Researcher: The target is an Hpt domain-containing protein from bacteria, and the site is a helical surface where greasy side chains sit among many acids. A binder has to bury the first without leaving the second unpaired. What is there to work with?

Modeller: A nanobody, which reaches the helices mainly through its three variable loops, CDR1 to CDR3. Nothing here is measured in a lab: a structure prediction model supplies the structures, and its interface score decides how each mutation is judged. Whether any of these designs really binds is unknown. Residues are counted sequentially along each chain, not by an antibody scheme.

Target sequence: MSSTPIDVQAGIARIGDAEIWKEIVHDYIEVVEGLICEIGSSIRNQDALKLRQDAHAIKGSSLELQAGGMADLAAELEMMGRESRLDGSQEKYGQIQEEFRSLINFLSTTEGISVSG
Starting nanobody: QVQLVESGGGSVQAGGSLRLSCAASGYTSLIRVMGWFRQAPGKEREGVAALRTKSGSTYYADSVKGRFTVSLDNAKNTVYLQMNSLKPEDTALYYCAARLFLTPGPLEPERYDYWGQGTQVTVSA

Structure prediction before any mutation:
Amino acid sequence: MSSTPIDVQAGIARIGDAEIWKEIVHDYIEVVEGLICEIGSSIRNQDALKLRQDAHAIKGSSLELQAGGMADLAAELEMMGRESRLDGSQEKYGQIQEEFRSLINFLSTTEGISVSG
Amino acid sequence: QVQLVESGGGSVQAGGSLRLSCAASGYTSLIRVMGWFRQAPGKEREGVAALRTKSGSTYYADSVKGRFTVSLDNAKNTVYLQMNSLKPEDTALYYCAARLFLTPGPLEPERYDYWGQGTQVTVSA
Repeated sequence: MSSTPIDVQAGIARIGDAEIWKEIVHDYIEVVEGLICEIGSSIRNQDALKLRQDAHAIKGSSLELQAGGMADLAAELEMMGRESRLDGSQEKYGQIQEEFRSLINFLSTTEGISVSG
Repeated sequence: QVQLVESGGGSVQAGGSLRLSCAASGYTSLIRVMGWFRQAPGKEREGVAALRTKSGSTYYADSVKGRFTVSLDNAKNTVYLQMNSLKPEDTALYYCAARLFLTPGPLEPERYDYWGQGTQVTVSA
């Protein structure tokens, strides 16, 4: 099983244009960074509905880009929000932050995509 | 949540002009694409115009190029569709739509998650 955070070739093939793919990936990074911050706040405030909604958005966009690790972790956070069972959510939050960091590092070192942060 | 409210529809004679407005509220700072769609009776919903909010890039259906202009007022979180040289074929229910994620198909309705209720445009011969 590949350990890469994002399947670049599959993502480009799905989108059909490498330049459009790069634009979408750059935007994904900005949007997901914001949504991860919102999830941290939702966990601190025990706001299960907001957690579910923001995690759902990360899951959907991650699937569009073939970012499987992000999609899987977002799906777990979404389920915790859906079931209003936030035990373990702080640990899962840490895991999605780490996965996001790995994705950014992968893109900057492998694909030459510059990101701020 | 993102909420979208259209206005500006109405009746006009062929050759006339109308300007549609779509006011967005909620998570508006995260909106990445805004689009205008239309649906005539007995037809499928089709993309008319779209705008990528960050870059300002615009996209138009071939049938409206040169006649319609999409624009964004960031201060008001409002997207506009200026429709000039209207034809009877432009008669439809017009919808505003938005997505928080940049999408490769800006005129494809299935890629949008937030929709307004629509505003009717009727163009008489």

Researcher: Which contacts does the starting model show?

Modeller: In CDR1, binder Arg32 forms a salt bridge with target Asp27. In CDR2, Lys54 pairs with target Glu30. CDR3 does the most: Phe101 lies against target Ile24, Tyr28 and Ser61, Leu102 covers Glu23, Ile24 and Asp27, Pro104 meets Ile15 and Ile24, and Arg111 pairs with Glu64.

Researcher: Start in CDR1, with asparagine in place of Ser29 and tyrosine in place of Leu30. What happens?

Modeller: Predicted binding is improved, and both mutations carry forward. Leu30 only grazes target Leu35, whereas Tyr30 rests on Gly34 and Leu35. Residue 29 has no steady contact either way. The larger aromatic ring probably covers more surface, though the two mutations are not separated.

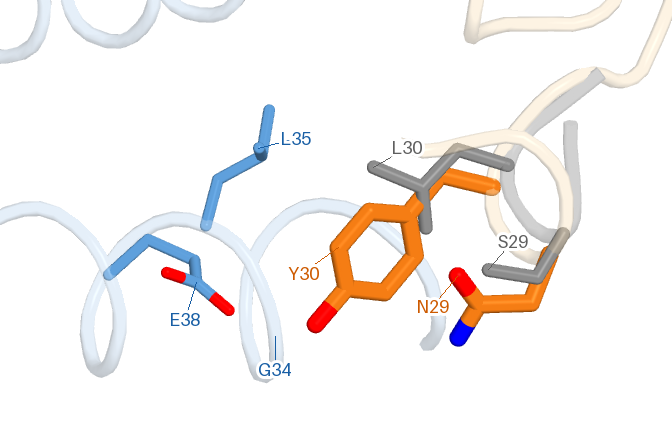
Leucine 30 to tyrosine and serine 29 to asparagine, near target Gly34, Leu35 and Glu38; the old side chains are gray, the new ones orange and the target's residues blue. Each close-up shows one of several predicted models, with close polar atoms joined by dashes; the text follows the consensus of the predictions, so the two can differ.

Researcher: Next, CDR2: arginine in place of Lys54. Both are positively charged, so does it matter?

Modeller: It does: this mutant is computed to be favorable and becomes the running best. Lys54 has lost its steady contact in the current model, while Arg54 forms a salt bridge with target Glu30. Arginine's larger charged group may simply hold that acid more reliably.

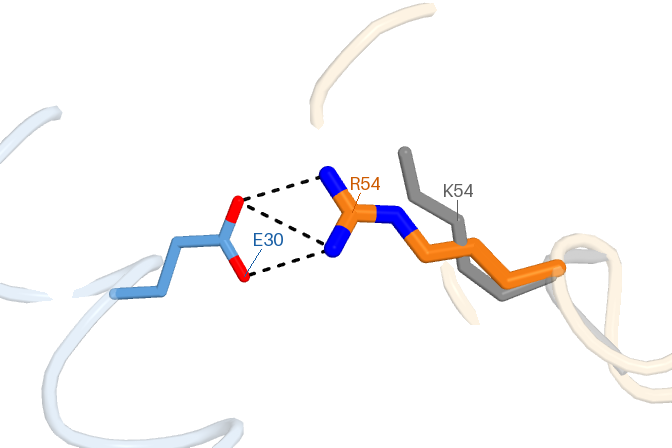
Arginine in place of Lys54, with target Glu30.

Researcher: In CDR3, what does threonine in place of Leu100 do?

Modeller: It is predicted to weaken binding greatly, so Leu100 stays. Leucine lies against target Leu35. With threonine, the model finds no dependable placement for the nanobody, so there are no new contacts to read. A smaller, more polar side chain is likely a poor substitute beside a greasy one.

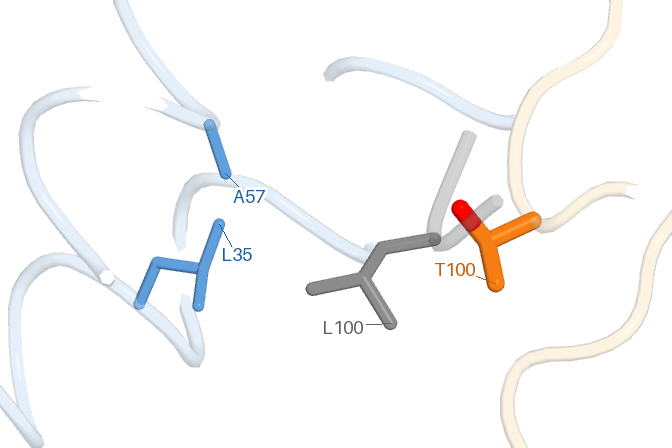
Threonine in place of Leu100, with target Leu35 and Ala57.

Researcher: Consider a triple mutant: valine in place of Tyr30, methionine in place of Leu100 and tyrosine in place of Phe101.

Modeller: It scores far below the running best and is set aside. In the running best, Tyr30 covers target Gly34, Leu100 covers Leu35, and Phe101 sits among Tyr28, Val31, Val32, Leu35, Ala57, Ile58 and Ser61. The mutant has no reliable pose. Phe101's surroundings are mostly greasy, so an added hydroxyl could be unwelcome, but the blame cannot be divided among three mutations.

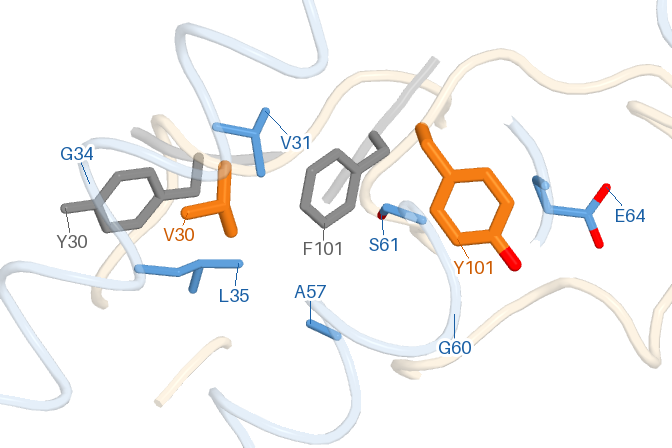
Tyrosine in place of Phe101 and valine in place of Tyr30, with target Val31, Gly34, Leu35, Ala57, Gly60, Ser61 and Glu64.

Researcher: Now lysine in place of Arg52 in CDR2, together with isoleucine in place of Pro104 in CDR3.

Modeller: Predicted binding is stronger, and both mutations join the running best. The contacts are mixed. Arg52 gives up a salt bridge with target Glu23, and Lys52 makes no steady contact. Ile104 keeps target Ile15 but loses Ile24. Elsewhere, binder Thr103 gains a hydrogen bond to Glu64, which may help offset the losses.

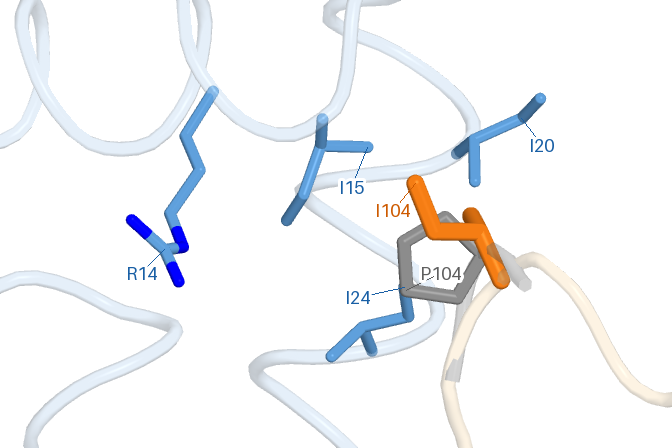
Isoleucine in place of Pro104, with target Arg14, Ile15, Ile20 and Ile24.

Researcher: What about threonine in place of Ser57 in CDR2 and histidine in place of Arg99 in CDR3?

Modeller: Predicted binding is essentially unchanged, so the running best stands. Residue 57 touches nothing steadily before or after. Arg99 loses its salt bridge with target Glu64, as expected for a side chain that is mostly uncharged, and Thr103 loses its hydrogen bond there. Lys52, meanwhile, now pairs with Glu23. One charge contact may be compensating for another.

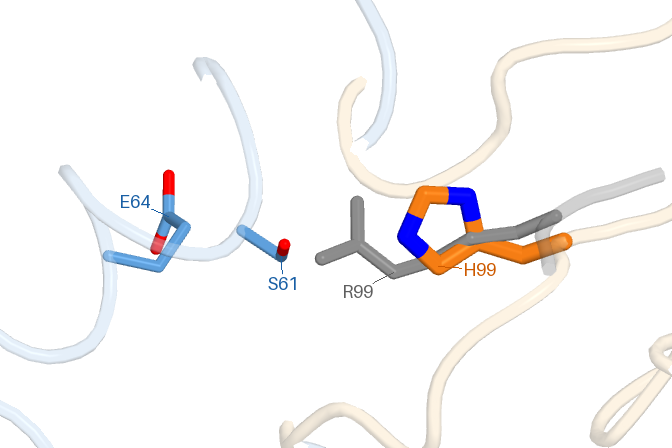
Histidine in place of Arg99, with target Ser61 and Glu64.

Researcher: Keep Arg99, then, and combine threonine in place of Ser57 with isoleucine in place of Thr103.

Modeller: This mutant is predicted to bind far more weakly, and neither mutation is kept. Thr103 hydrogen-bonds to target Glu64; Ile103 merely brushes it. Tyr30 also loses Gly34, and Phe101 loses Ile58. Isoleucine's side chain cannot hydrogen-bond, which plausibly leaves the acid poorly served.

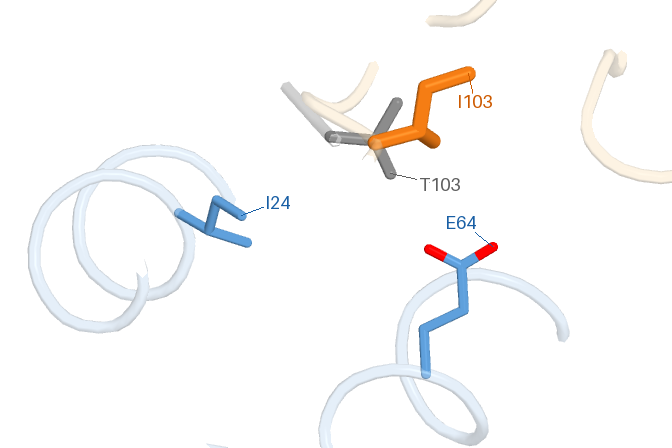
Isoleucine in place of Thr103, with target Ile24 and Glu64.

Researcher: Back in CDR1: phenylalanine in place of Tyr27 and histidine in place of Arg32?

Modeller: Predicted binding is sharply reduced, and the running best keeps Tyr27 and Arg32. Tyr27 touches target Leu35 and Glu38 and hydrogen-bonds to Asp54. Arg32 forms salt bridges with Asp27 and Glu30. The mutant yields no trustworthy pose. Both replacements give up polarity or charge that faces acids, a likely reason, though the pair is not resolved.

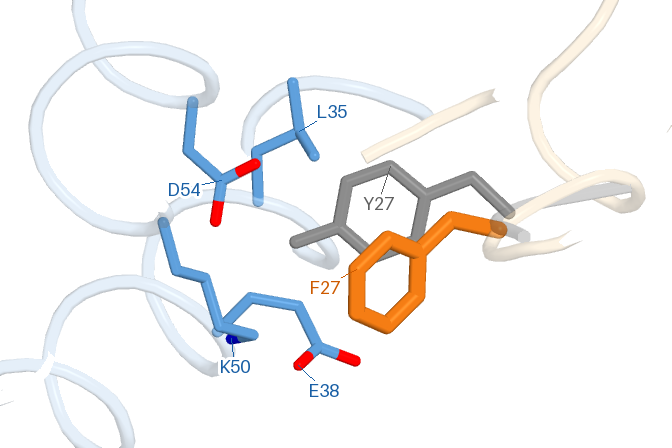
Phenylalanine in place of Tyr27, laid onto the earlier design's pose, with target Leu35, Glu38, Lys50 and Asp54.

Researcher: Try lysine in place of Tyr30, isoleucine in place of Leu102 and tyrosine in place of Arg111.

Modeller: The combination is computed to be highly unfavorable, so all three are dropped. Tyr30 covers target Gly34 and Leu35. Leu102 covers Glu23, Ile24 and Asp27, and its backbone hydrogen-bonds to Asp27. Arg111 only skims Glu64 at this stage. The mutant's placement is too uncertain to interpret. Losing the aromatic ring at 30 may contribute, but nothing isolates it.

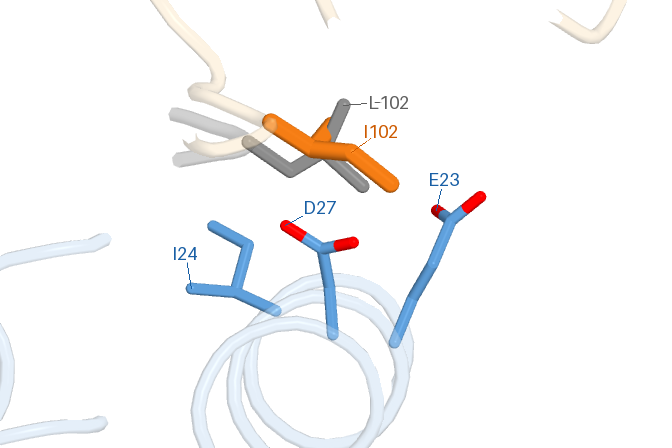
Isoleucine in place of Leu102, with target Glu23, Ile24 and Asp27.

Researcher: What does isoleucine in place of Thr103 do by itself?

Modeller: On its own it scores far below the running best, so Thr103 remains. The hydrogen bond to target Glu64 disappears, Ile103 makes only slight contact with Ile24, and Phe101 loses Ile58. Again, a greasy side chain cannot replace the polar contact with the acid.

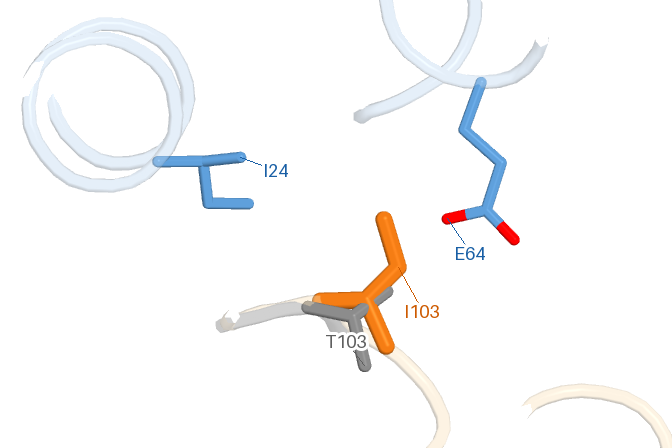
Isoleucine in place of Thr103, with target Ile24 and Glu64.

Researcher: And alanine in place of Phe101 with valine in place of Leu102?

Modeller: Much weaker predicted binding; the running best is unchanged. Phe101 has the broadest greasy contact in the interface, and Leu102 sits beside target Glu23, Ile24 and Asp27. The model no longer places the nanobody dependably. Both new side chains are smaller and probably fill the site less well, but their separate effects are unknown.

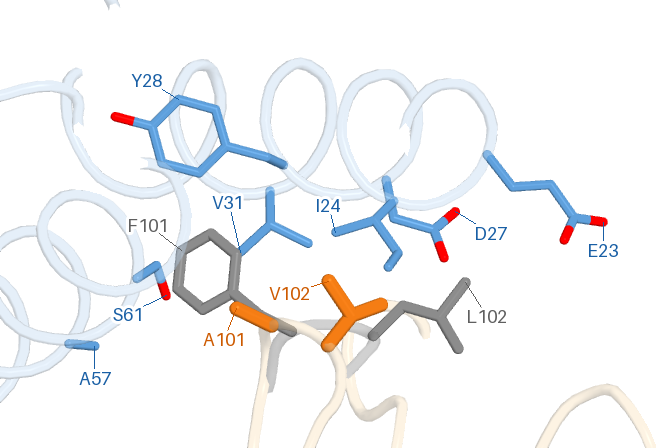
Alanine in place of Phe101 and valine in place of Leu102, with target Glu23, Ile24, Asp27, Tyr28, Val31, Ala57 and Ser61.

Researcher: Another CDR3 triple mutant: histidine in place of Arg99, isoleucine in place of Thr103 and leucine in place of Pro106.

Modeller: This one is predicted to strengthen binding, and all three mutations carry forward. Arg99 and Thr103 both lose their contacts with target Glu64, and residue 106 has none before or after. Gains appear elsewhere: Tyr30 reaches Glu38 with a hydrogen bond, and Lys52 pairs with Glu23. Those may compensate, but the contacts don't explain why Ile103 is tolerated here and not alone. The benefit belongs to the set.

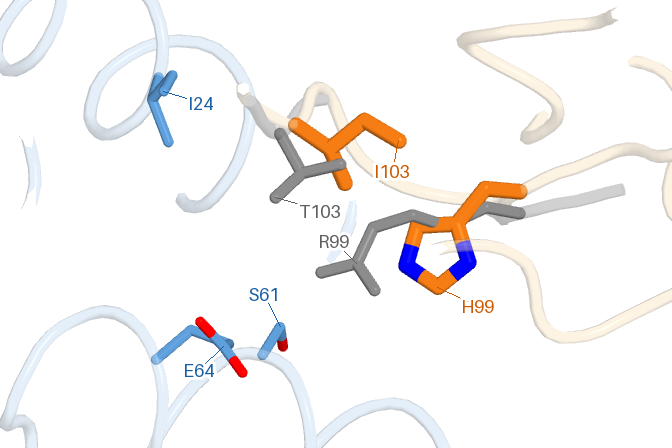
Isoleucine in place of Thr103 and histidine in place of Arg99, with target Ile24, Ser61 and Glu64.

Researcher: Would an aromatic suit CDR2, with tyrosine in place of Arg54?

Modeller: No, predicted binding falls steeply, and Arg54 stays. Its salt bridge with target Glu30 is replaced by contact with Val31. The whole pose shifts, and Tyr27 loses Leu35, Glu38 and Lys50. Tyrosine has no positive charge to offer Glu30, the simplest likely reason.

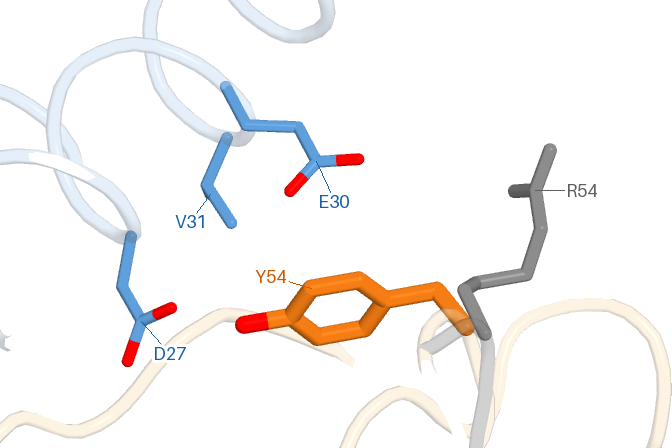
Tyrosine in place of Arg54, with the old binder laid onto the new pose and target Asp27, Glu30 and Val31 drawn.

Researcher: What if both CDR2 charges go, with glutamate in place of Lys52 and asparagine in place of Arg54?

Modeller: Predicted binding is reduced, plainly though less drastically, and the running best holds. Lys52 loses its salt bridge with target Glu23, and Arg54 loses its one with Glu30. Neither replacement makes a steady contact. Removing positive charge opposite acids probably costs binding, but the two positions are not separated.

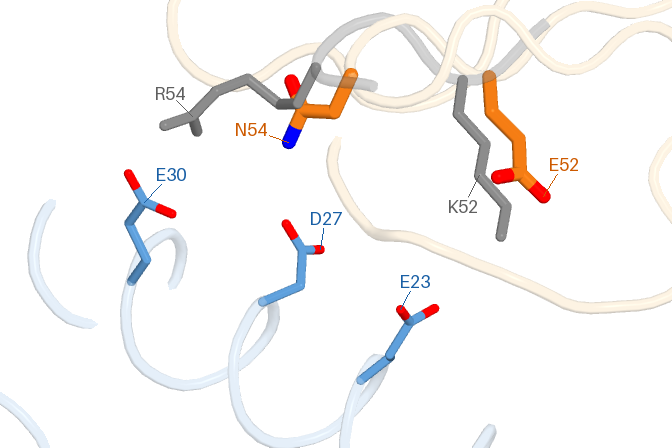
Asparagine in place of Arg54 and glutamate in place of Lys52, with target Glu23, Asp27 and Glu30.

Researcher: Now lysine in place of Tyr27 and asparagine in place of Leu102.

Modeller: Predicted binding is improved, and both become part of the running best. Tyr27's contacts give way to Lys27 salt bridges with target Glu38 and Asp54, despite like charge close to Lys50. Leu102's backbone hydrogen bond to Asp27 is replaced by Asn102 hydrogen bonds to Glu23 and Asp27, with contact to Ile24 as well. Both newcomers offer polar groups to acids, a plausible shared reason.

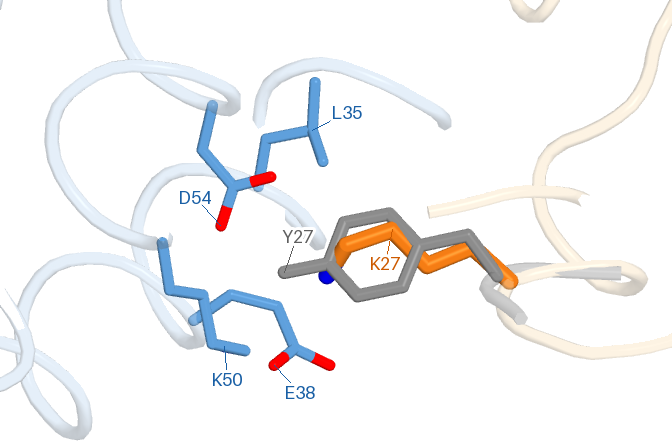
Lysine in place of Tyr27, with target Leu35, Glu38, Lys50 and Asp54.

Researcher: Then serine in place of Phe101 and arginine in place of Asn102?

Modeller: The mutant scores far below the running best and is rejected. No dependable pose emerges, so the contacts of Phe101 and Asn102 have no readable successors. Arginine's charge should suit nearby target Glu23 and Asp27, so the swap of a large aromatic for small, polar serine is the likelier problem. That remains an inference.

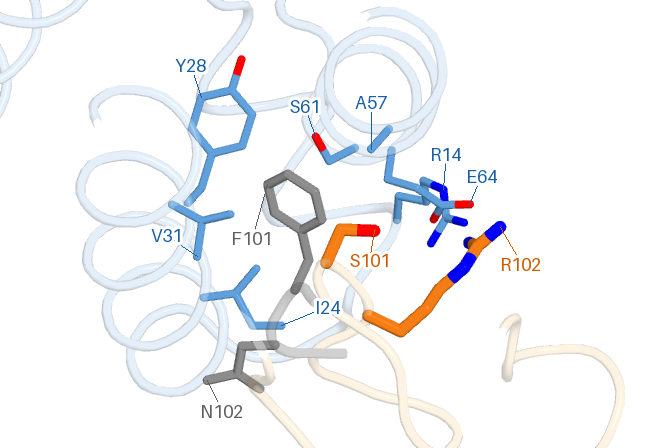
Serine in place of Phe101 and arginine in place of Asn102, laid onto the earlier design's pose, with target Arg14, Ile24, Tyr28, Val31, Ala57, Ser61 and Glu64.

Researcher: And valine alone in place of Asn102?

Modeller: It is predicted to weaken binding severely, so Asn102 stays. Val102 still touches target Glu23, Ile24 and Asp27, but the hydrogen bonds to the two acids are gone. Arg54 gains a salt bridge with Asp27, while Tyr30 loses its hydrogen bond to the backbone of Gly34. Valine's side chain cannot hydrogen-bond, which probably matters here.

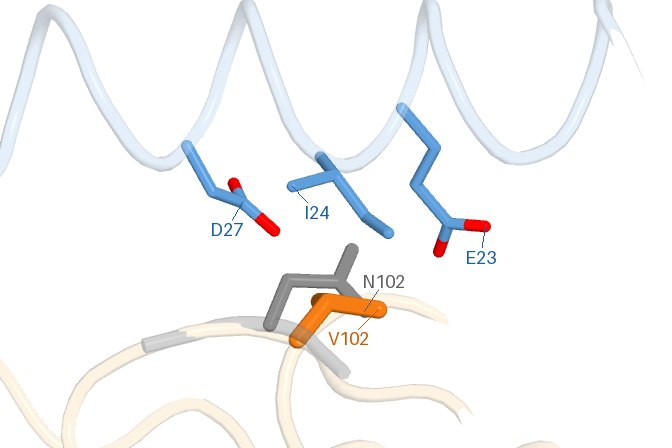
Valine in place of Asn102, with target Glu23, Ile24 and Asp27.

Researcher: Which design is the overall best, and how does it compare with the start?

Modeller: The mutant with Lys27 and Asn102 is the overall best, and its predicted binding is far stronger than the starting design's. It also carries Asn29, Tyr30, Lys52, Arg54, His99, Ile103, Ile104 and Leu106.

Final nanobody: QVQLVESGGGSVQAGGSLRLSCAASGKTNYIRVMGWFRQAPGKEREGVAALKTRSGSTYYADSVKGRFTVSLDNAKNTVYLQMNSLKPEDTALYYCAAHLFNIIGLLEPERYDYWGQGTQVTVSA

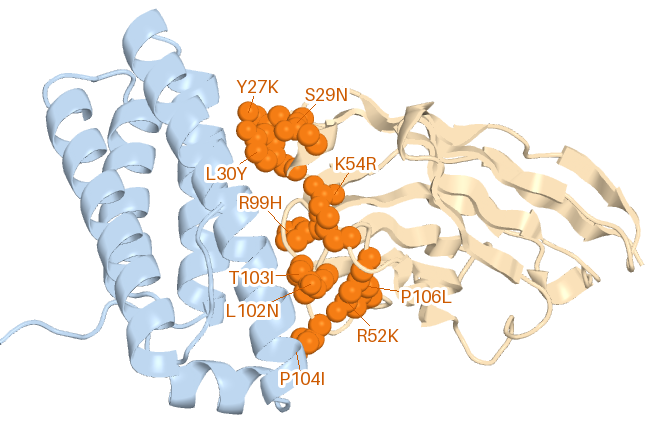
The whole final complex, with the target in pale blue, the binder in pale orange and the side chains that differ from the start as orange spheres.

Researcher: What does this target want from a binder?

Modeller: The predictions favor a greasy core ringed by positive and polar groups. In CDR3, keep Phe101 against target Tyr28, Val31, Val32, Leu35 and Ala57: tyrosine, alanine and serine all accompany large losses, though never alone. Keep Leu100 too, since threonine by itself is computed to be very unfavorable.

Around that core, match the acids. Arginine at 54, facing Glu30, is favored over lysine and strongly over tyrosine. Lysine at 52 can pair with Glu23, and Arg32 with Asp27 and Glu30, though neither position is tested alone. At 102, asparagine is strongly favored over valine in the final setting; leucine also serves in earlier designs. At 27, tyrosine and lysine both appear in good designs, and lysine adds charge pairing with Glu38 and Asp54.

At 30, an aromatic that can also hydrogen-bond looks best, although valine and lysine fail only in company. Treat 103 with care: isoleucine is predicted to hurt by itself, yet it belongs to a favorable set with His99 and Leu106. Above all, avoid shrinking the greasy core or leaving the acids without partners.